The target was an acyl carrier protein from Thermodesulfobacteriota, a member of a family that carries growing acyl chains between enzymes.

Target sequence, possibly a single domain: MGTLQNIFNNSLDEWVIMENKIKALFADVLQISSDQINDRSTPYTIEAWDSLNHLNLIASFEEEFSIDIDPEEIPLMMVSYLQFKTYILNKLG

The binder was a nanobody, with the starting sequence: DVQLVESGGGLVHPGGSLRLSCAASGRTDDIDAVGWFRQAPGKDREFVAAIYWYVDLTYYADSVQGRFTISRDNDKNSVYLQMNSLKPEDTAVYYCAARVLDGSGNVNTYFDYWGRGTQVTVSS

Modelled complex:
């Protein structure tokens, strides 16, 4: 993956590409459509988002984005898709 | 459903500074991000800067990096653009725009709601 500076140097399009990449990976790990995911989504509204799949999400995001997710934050990232996305974006920023 | 009102534009000499404000009202609970765009006469509208509503993550166009700073004040539902070291090529109408949850903008902007704009003129 290129650096965030390279991705966002000249284009709002690259900003949206990162957000779409996060949603696409999230959807892929849970084997659901990206259309089922929005910032208000929770494990209550997404049946596939259970404890096992949440750990699969963590592992997949650590690998894809080459980041180390703080163990203390893992339960907080399961509160909602907004919390999950925001943590990932903040870690990359 | 979201109304945006820009203010703070005006005339300034090269090297000067201006601070733009964007006040959001209406259904502000759904705002995900706010951005500034600008359009000079005869040119396409271009992205300037954006900030997420819920996290301190910002983005800038290369042409303004290091000179402009975007910020927000959640208590006032407002976003600001501090413009320093202004150049004649910064002359444009500046638009505030909001992206909302599940919103769809056109591919060029990705923002659902737009203000009417405020004129910034950098001239001797």
């Amino acid at each position: 993956m290129g650096t965030l500076q390279n991705i966002f140097n000249n284009s709002l399009d690259e900003w949206v590409i990162m957000e779409n990449k996060i949603k696409a990976l999230f959807a892929d790990v849970l084997q659901i459509s990206s259309d089922q995911i929005n910032d208000r989504s929770t494990p209550y509204t997404i049946e596939a988002w259970d404890s096992l799949n949440h750990l699969n999400l963590i592992a997949s995001f650590e690998e894809e984005f080459s980041i180390d997710i703080d163990p203390e934050e893992i339960p907080l990232m399961m509160v909602s898709y907004l919390q999950f996305k925001t943590y990932i974006l903040n870690k990359l920023g | 459903d979201v109304q945006l009102v820009e203010s703070g534009g005006g005339l300034v000499h090269p090297g000067g500074s201006l601070r733009l404000s964007c006040a959001a009202s209406g259904r502000t609970d759904d705002i995900d991000a706010v951005g500034w765009f600008r359009q000079a006469p005869g040119k396409d509208r271009e992205f300037v800067a954006a900030i997420y509503w819920y996290v301190d993550l910002t983005y800038y166009a290369d042409s303004v990096q290091g000179r402009f700073t975007i910020s927000r004040d959640n208590d006032k539902n407002s976003v600001y653009l501090q413009m320093n070291s202004l150049k004649p090529e910064d002359t444009a109408v500046y638009y505030c725009a909001a992206r909302v949850l599940d919103g769809s903008g056109n591919v060029n902007t990705y923002f659902d709601y737009w203000g009417r704009g405020t004129q910034v003129t950098v001239s001797s």

The site comprised helical surfaces around target Leu12, Trp15, Glu19 and Leu82 to Asn90, together with a loop bearing Asp39 and Arg40. The nanobody met it with its binding loops (CDR1 to CDR3) and part of its framework. Numbering runs sequentially along each chain, without an antibody scheme. Every structure, gain, loss and neutral result described here was computed rather than measured.

## Candidate 1

Leu57Phe in CDR2 and Leu101Val in CDR3 made binding more likely, by the model, and gave the current lead. Phe57 kept leucine's contact with target Leu89, offering it a broader nonpolar face, while the shorter Val101 left target Asp39 and Arg40. The pose also shifted, so neither substitution could be credited alone.

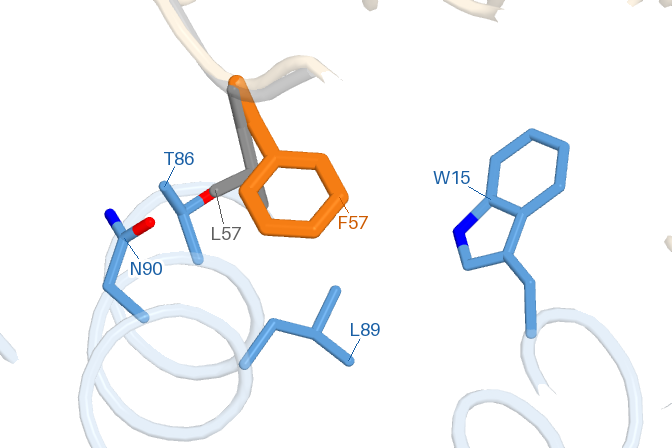
Leu57Phe near target Thr86, Leu89 and Asn90, with the old binder laid onto the new pose (old side chain gray, new orange, target blue). These views use one predicted model apiece and draw its polar contacts as dashes; the text goes by what most predictions agree on, which may be fewer bonds.

## Candidate 2

Tyr54Leu and Val55Gln, both in CDR2, left the predicted likelihood of binding about the same, and were set aside. Leu54 gave up tyrosine's marginal contact with target Leu82, and Gln55 lay against target Leu82 and Thr86 as valine had.

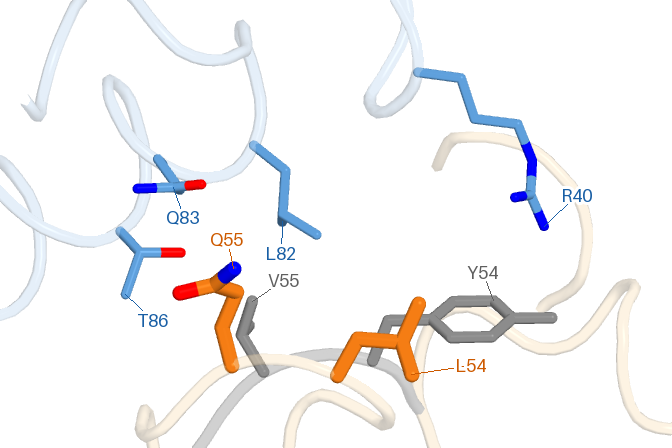
Tyr54Leu and Val55Gln near target Arg40, Leu82 and Thr86.

## Candidate 3

With Tyr52Asp and Tyr54Asn in CDR2, the model found binding far less likely and could not place the nanobody reliably. Tyr52 had hydrogen-bonded to target Trp15 and Glu19 and rested against Leu82, Lys85 and Leu89, whereas Tyr54 had only grazed the target. A short, acidic aspartate probably suited this partly hydrophobic surface poorly.

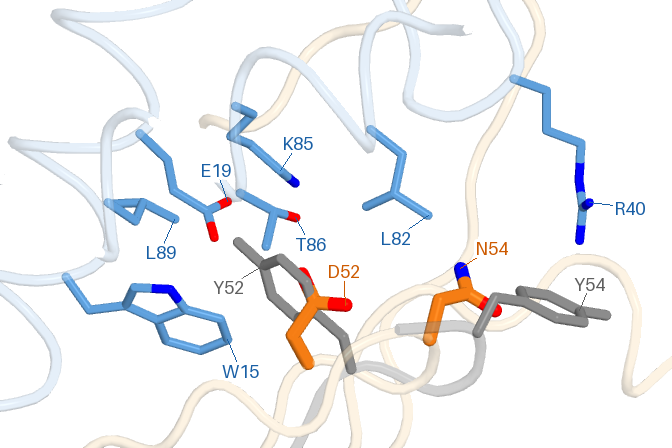
Tyr52Asp and Tyr54Asn near target Trp15, Glu19, Arg40 and Leu89.

## Candidate 4

Asp32Glu in CDR1, combined with Val55Gln, was more likely to bind, by the model, and became the current lead. The longer Glu32 hydrogen-bonded to the backbone of target Asp39, although their like charges remained close. In the shifted pose, Gln55 added a hydrogen bond to target Thr86, which valine's side chain could not make.

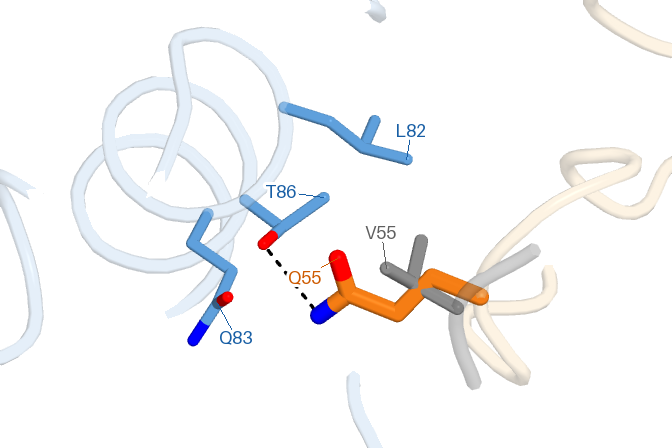
Val55Gln near target Leu82, Gln83 and Thr86.

## Candidate 5

The reversions Gln55Val and Phe57Leu made predicted binding far less likely, and no dependable pose emerged. They removed the amide bonded to target Thr86 and the ring covering target Thr86, Leu89 and Asn90, probably weakening CDR2's hold on that helix.

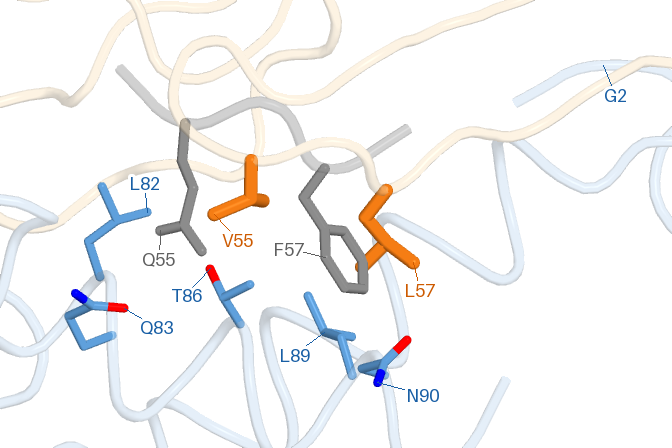
Gln55Val and Phe57Leu near target Leu82, Thr86, Leu89 and Asn90.

## Candidate 6

Tyr54Leu, now paired with Thr109Asp in CDR3, raised the modelled likelihood of binding, and both entered the current lead. Leu54 lay against target Arg40, as tyrosine had, and position 109 made no lasting contact before or after. The pose shifted, but the contacts did not explain the gain.

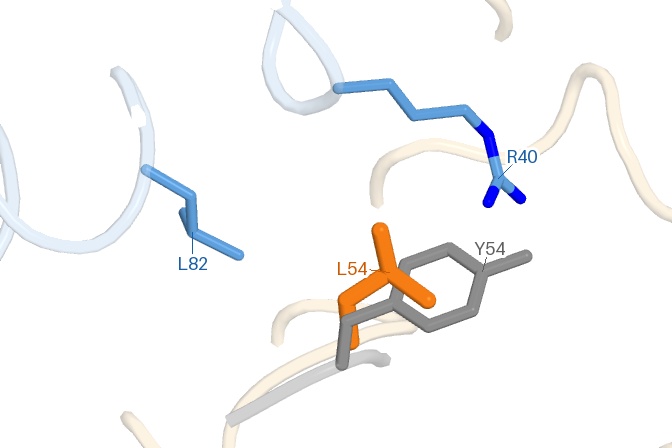
Tyr54Leu near target Arg40 and Leu82.

## Candidate 7

Leu54Ile with Gln55Val was far less likely to bind, by the model. Ile54 exchanged target Arg40 for Leu82, while Val55 kept Leu82 but lost both its contact and its hydrogen bond with Thr86. Either change could have contributed.

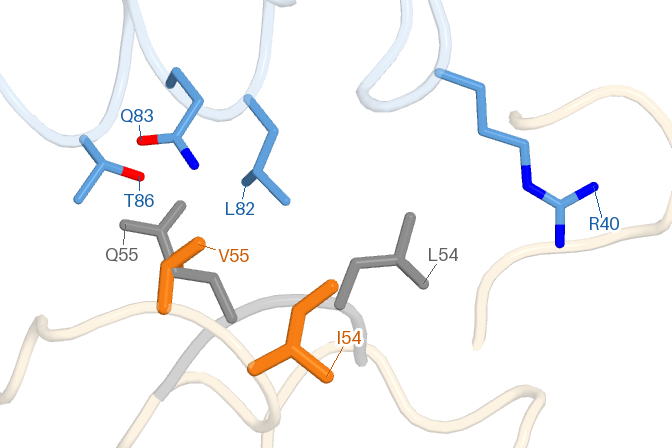
Leu54Ile and Gln55Val near target Arg40, Leu82 and Thr86.

## Candidate 8

Tyr110Trp in CDR3 made little difference to the predicted chance of binding and was not kept. Tryptophan still met target Val16 and Glu19, but lost tyrosine's contact with Trp15 and its hydrogen bond to Glu19. A new contact between nanobody Val107 and target Leu12 may have compensated.

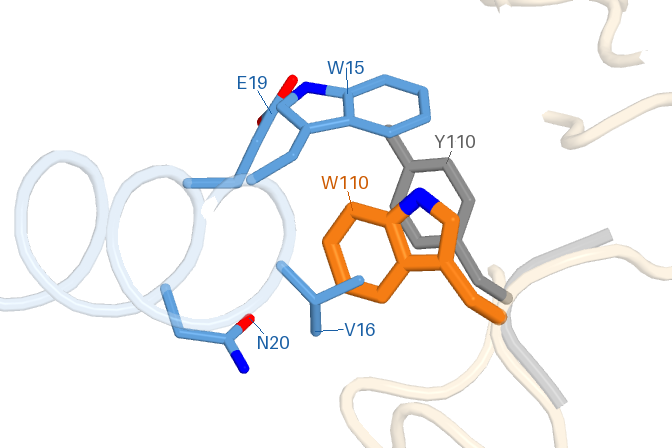
Tyr110Trp near target Trp15, Val16 and Glu19.

## Candidate 9

The model rated Glu32Leu, together with Tyr59His in CDR2, far less likely to bind. Leu32 only brushed target Asp39 and Arg40, and its hydrocarbon side chain could not replace glutamate's hydrogen bond. His59 still touched target Trp15, making position 32 the more visible loss, though not a proven cause.

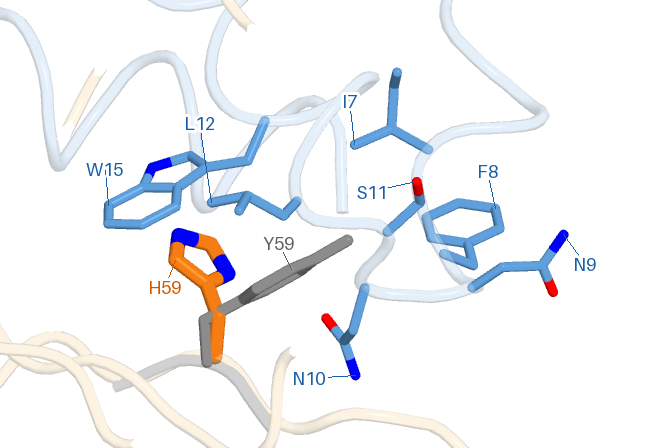
Tyr59His near target Ser11, Leu12 and Trp15.

## Candidate 10

Tyr52Arg and, in CDR3, Gly105Ser made binding far less likely in the model, leaving the pose uncertain. Arginine replaced a ring that bridged target Trp15 and Leu89 with a flexible chain, potentially putting positive charge beside target Lys85. Serine may also have disturbed the loop where Gly105's backbone had bonded to target Asn20.

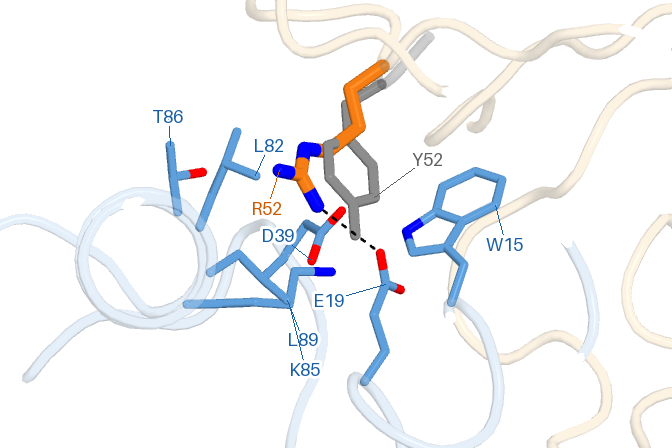
Tyr52Arg near target Trp15, Glu19, Lys85 and Leu89.

## Candidate 11

Glu32Lys with Tyr59Ser sharply lowered the predicted likelihood of binding and yielded no reliable complex. Lysine might have been expected to complement target Asp39, but it could not accept a backbone hydrogen bond as glutamate could. Serine also removed most of the bulk that had met target Trp15.

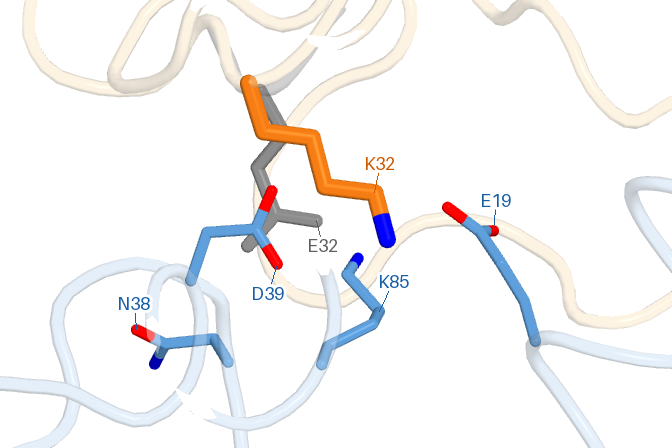
Glu32Lys near target Asn38 and Asp39, with the variant laid onto the earlier design's pose.

## Candidate 12

Phe57Thr and Tyr59Arg left the nanobody far less likely to bind, by the model, with no settled pose. Both rings gave way to polar side chains, which probably provided poorer cover for target Leu89 and Trp15, respectively.

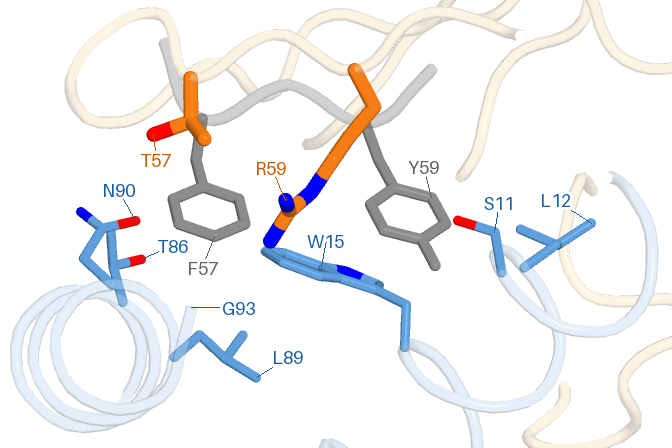
Phe57Thr and Tyr59Arg near target Trp15, Thr86 and Leu89.

## Candidate 13

For Glu32Tyr with Val107Lys in CDR3, predicted binding was far less likely and the placement unreliable. Tyrosine removed the carboxylate that had engaged the backbone of target Asp39. Valine had nestled against target Asp13 and Val16, where lysine offered a complementary charge but perhaps the wrong shape.

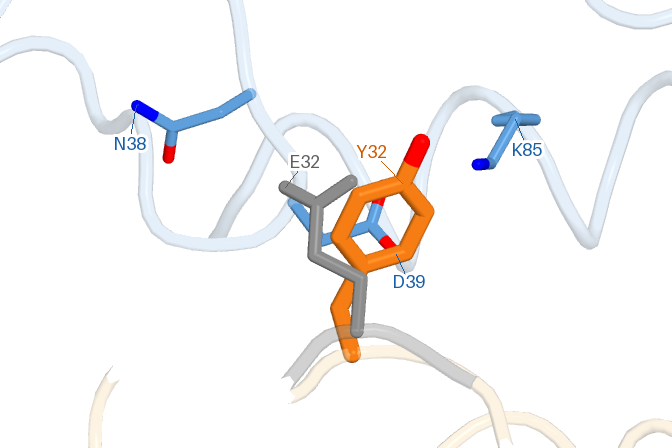
Glu32Tyr near target Asn38, Asp39 and Lys85, with the variant laid onto the earlier design's pose.

## Candidate 14

Leu54His and Gly105Phe were together far less likely to bind, according to the model. His54 loosened the contact with target Arg40. Phe105 kept the backbone bond to target Asn20 and reached Lys23 and Ser34, but this polar patch may have offered little reward for an aromatic ring.

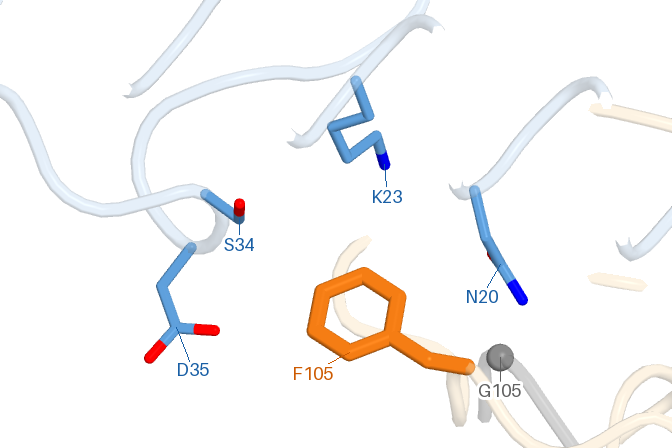
Gly105Phe near target Asn20, Lys23 and Ser34.

## Candidate 15

Tyr52Phe, with Phe111Leu in CDR3, greatly reduced the modelled chance of binding, and no trustworthy pose remained. Position 52 kept its ring but lost the hydroxyl available for bonding to target Trp15 and Glu19. Position 111 lost a ring that had rested on Trp15, so the hydroxyl's own contribution remained unresolved.

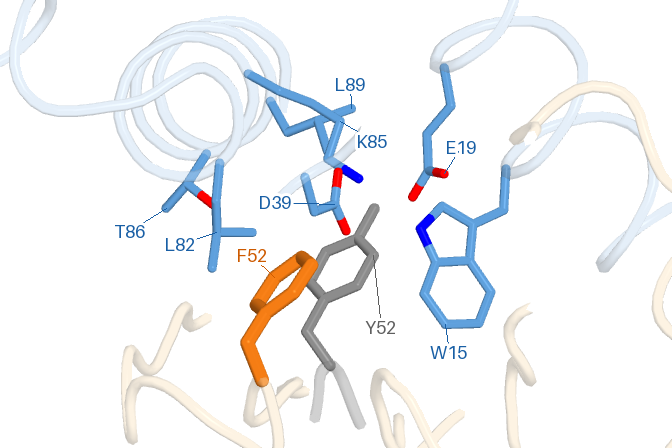
Tyr52Phe near target Trp15, Glu19 and Lys85.

## Candidate 16

Val107Phe alone was less likely to bind, by the model. Phenylalanine retained valine's contacts with target Asp13 and Val16 and added Ile17. The extra contact did not help, suggesting that a compact side chain fitted this spot better.

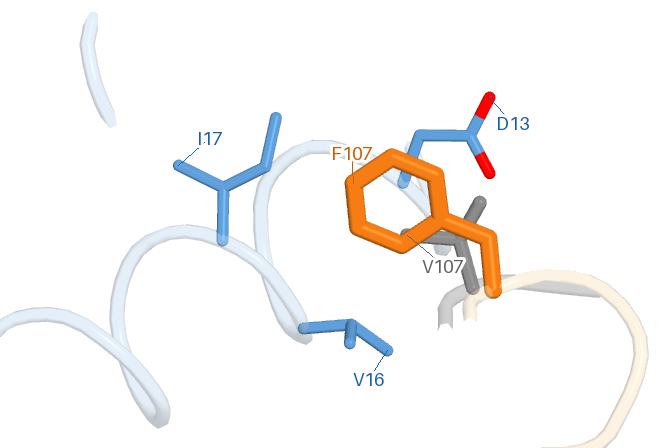
Val107Phe near target Asp13, Val16 and Ile17.

## Candidate 17

Gln55Val by itself made binding far less likely in the model. Valine still touched target Leu82 but no longer reached or hydrogen-bonded to Thr86. This isolated the value of glutamine in the current lead, probably its length and amide, and could account for much of the loss in candidates 5 and 7.

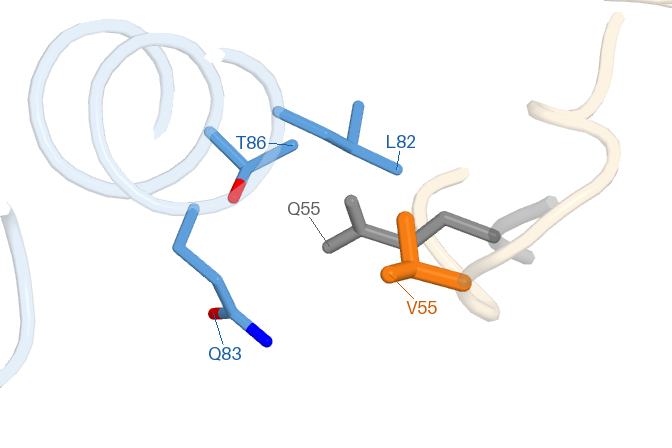
Gln55Val near target Leu82, Gln83 and Thr86.

## Candidate 18

Tyr59Ile alone made the nanobody more likely to bind, by the model, and was carried into the current lead. Isoleucine kept the contact with target Trp15 and added Ser11, while nanobody Tyr52 gained a hydrogen bond to target Lys85. A branched hydrophobic side chain apparently fitted here better than a phenol ring.

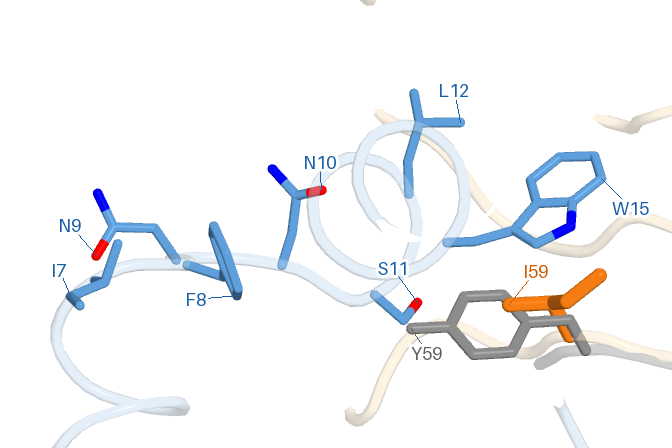
Tyr59Ile near target Ser11, Leu12 and Trp15.

## Candidate 19

Glu32Tyr with Gln55Val was predicted to be far less likely to bind. Tyr32 traded the backbone bond to target Asp39 for bonds to Glu19 and Lys85, and Val55 lost the bond to target Thr86. As the pose shifted, nanobody Ala33 and Phe111 left target Trp15. Because Gln55Val had been costly alone, tyrosine's share was unclear.

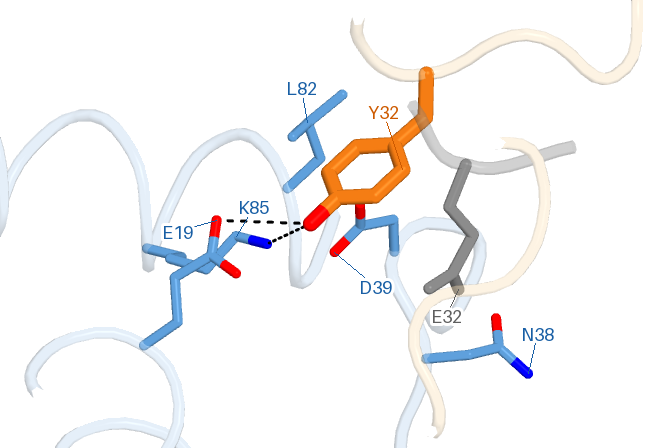
Glu32Tyr near target Glu19, Asp39 and Lys85.

## What the target wants

The best design was candidate 18, which carried Asp32Glu, Tyr54Leu, Val55Gln, Leu57Phe, Tyr59Ile, Leu101Val and Thr109Asp. By the model, it was far more likely to bind than the starting nanobody, and its interface was predicted with confidence.

Final sequence: DVQLVESGGGLVHPGGSLRLSCAASGRTDDIEAVGWFRQAPGKDREFVAAIYWLQDFTIYADSVQGRFTISRDNDKNSVYLQMNSLKPEDTAVYYCAARVVDGSGNVNDYFDYWGRGTQVTVSS

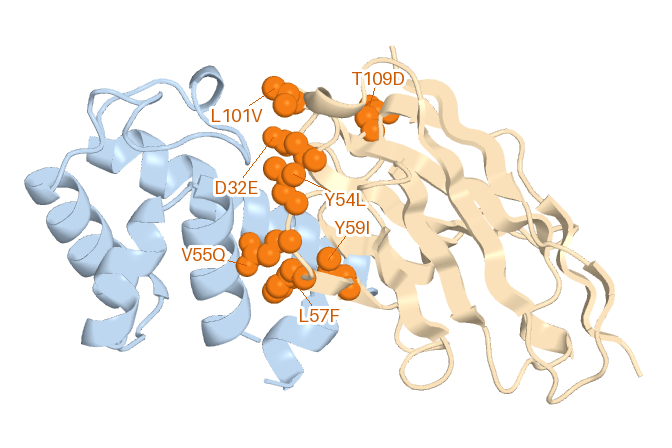
The final complex, with the target pale blue, the nanobody pale orange and the side chains that differ from the start as orange spheres.

The predictions favored a hydrophobic center secured by well-placed hydrogen bonds. Nanobody Ala33, Ala50, Tyr52, Ile59, Tyr110 and Phe111 surrounded target Trp15, while framework Phe37 and Phe47 covered target Leu12. Tyr52 supplied both a ring and a hydroxyl, linking target Trp15, Glu19 and Lys85.

The clearest preferences, each tested alone, were for glutamine at nanobody position 55 to bond with target Thr86, isoleucine at 59, and compact valine over phenylalanine at 107. Position 110 tolerated either tyrosine or tryptophan. Paired substitutions gave weaker support for glutamate at 32 against the backbone of target Asp39, leucine at 54 against Arg40, phenylalanine at 57 over Leu89, and glycine at 105 beside Asn20.

The predictions argued against shortening Gln55 to valine, replacing Tyr52 or Glu32, putting strongly polar side chains at 57 and 59, or adding bulk at 105 and 107 merely to touch more of the target.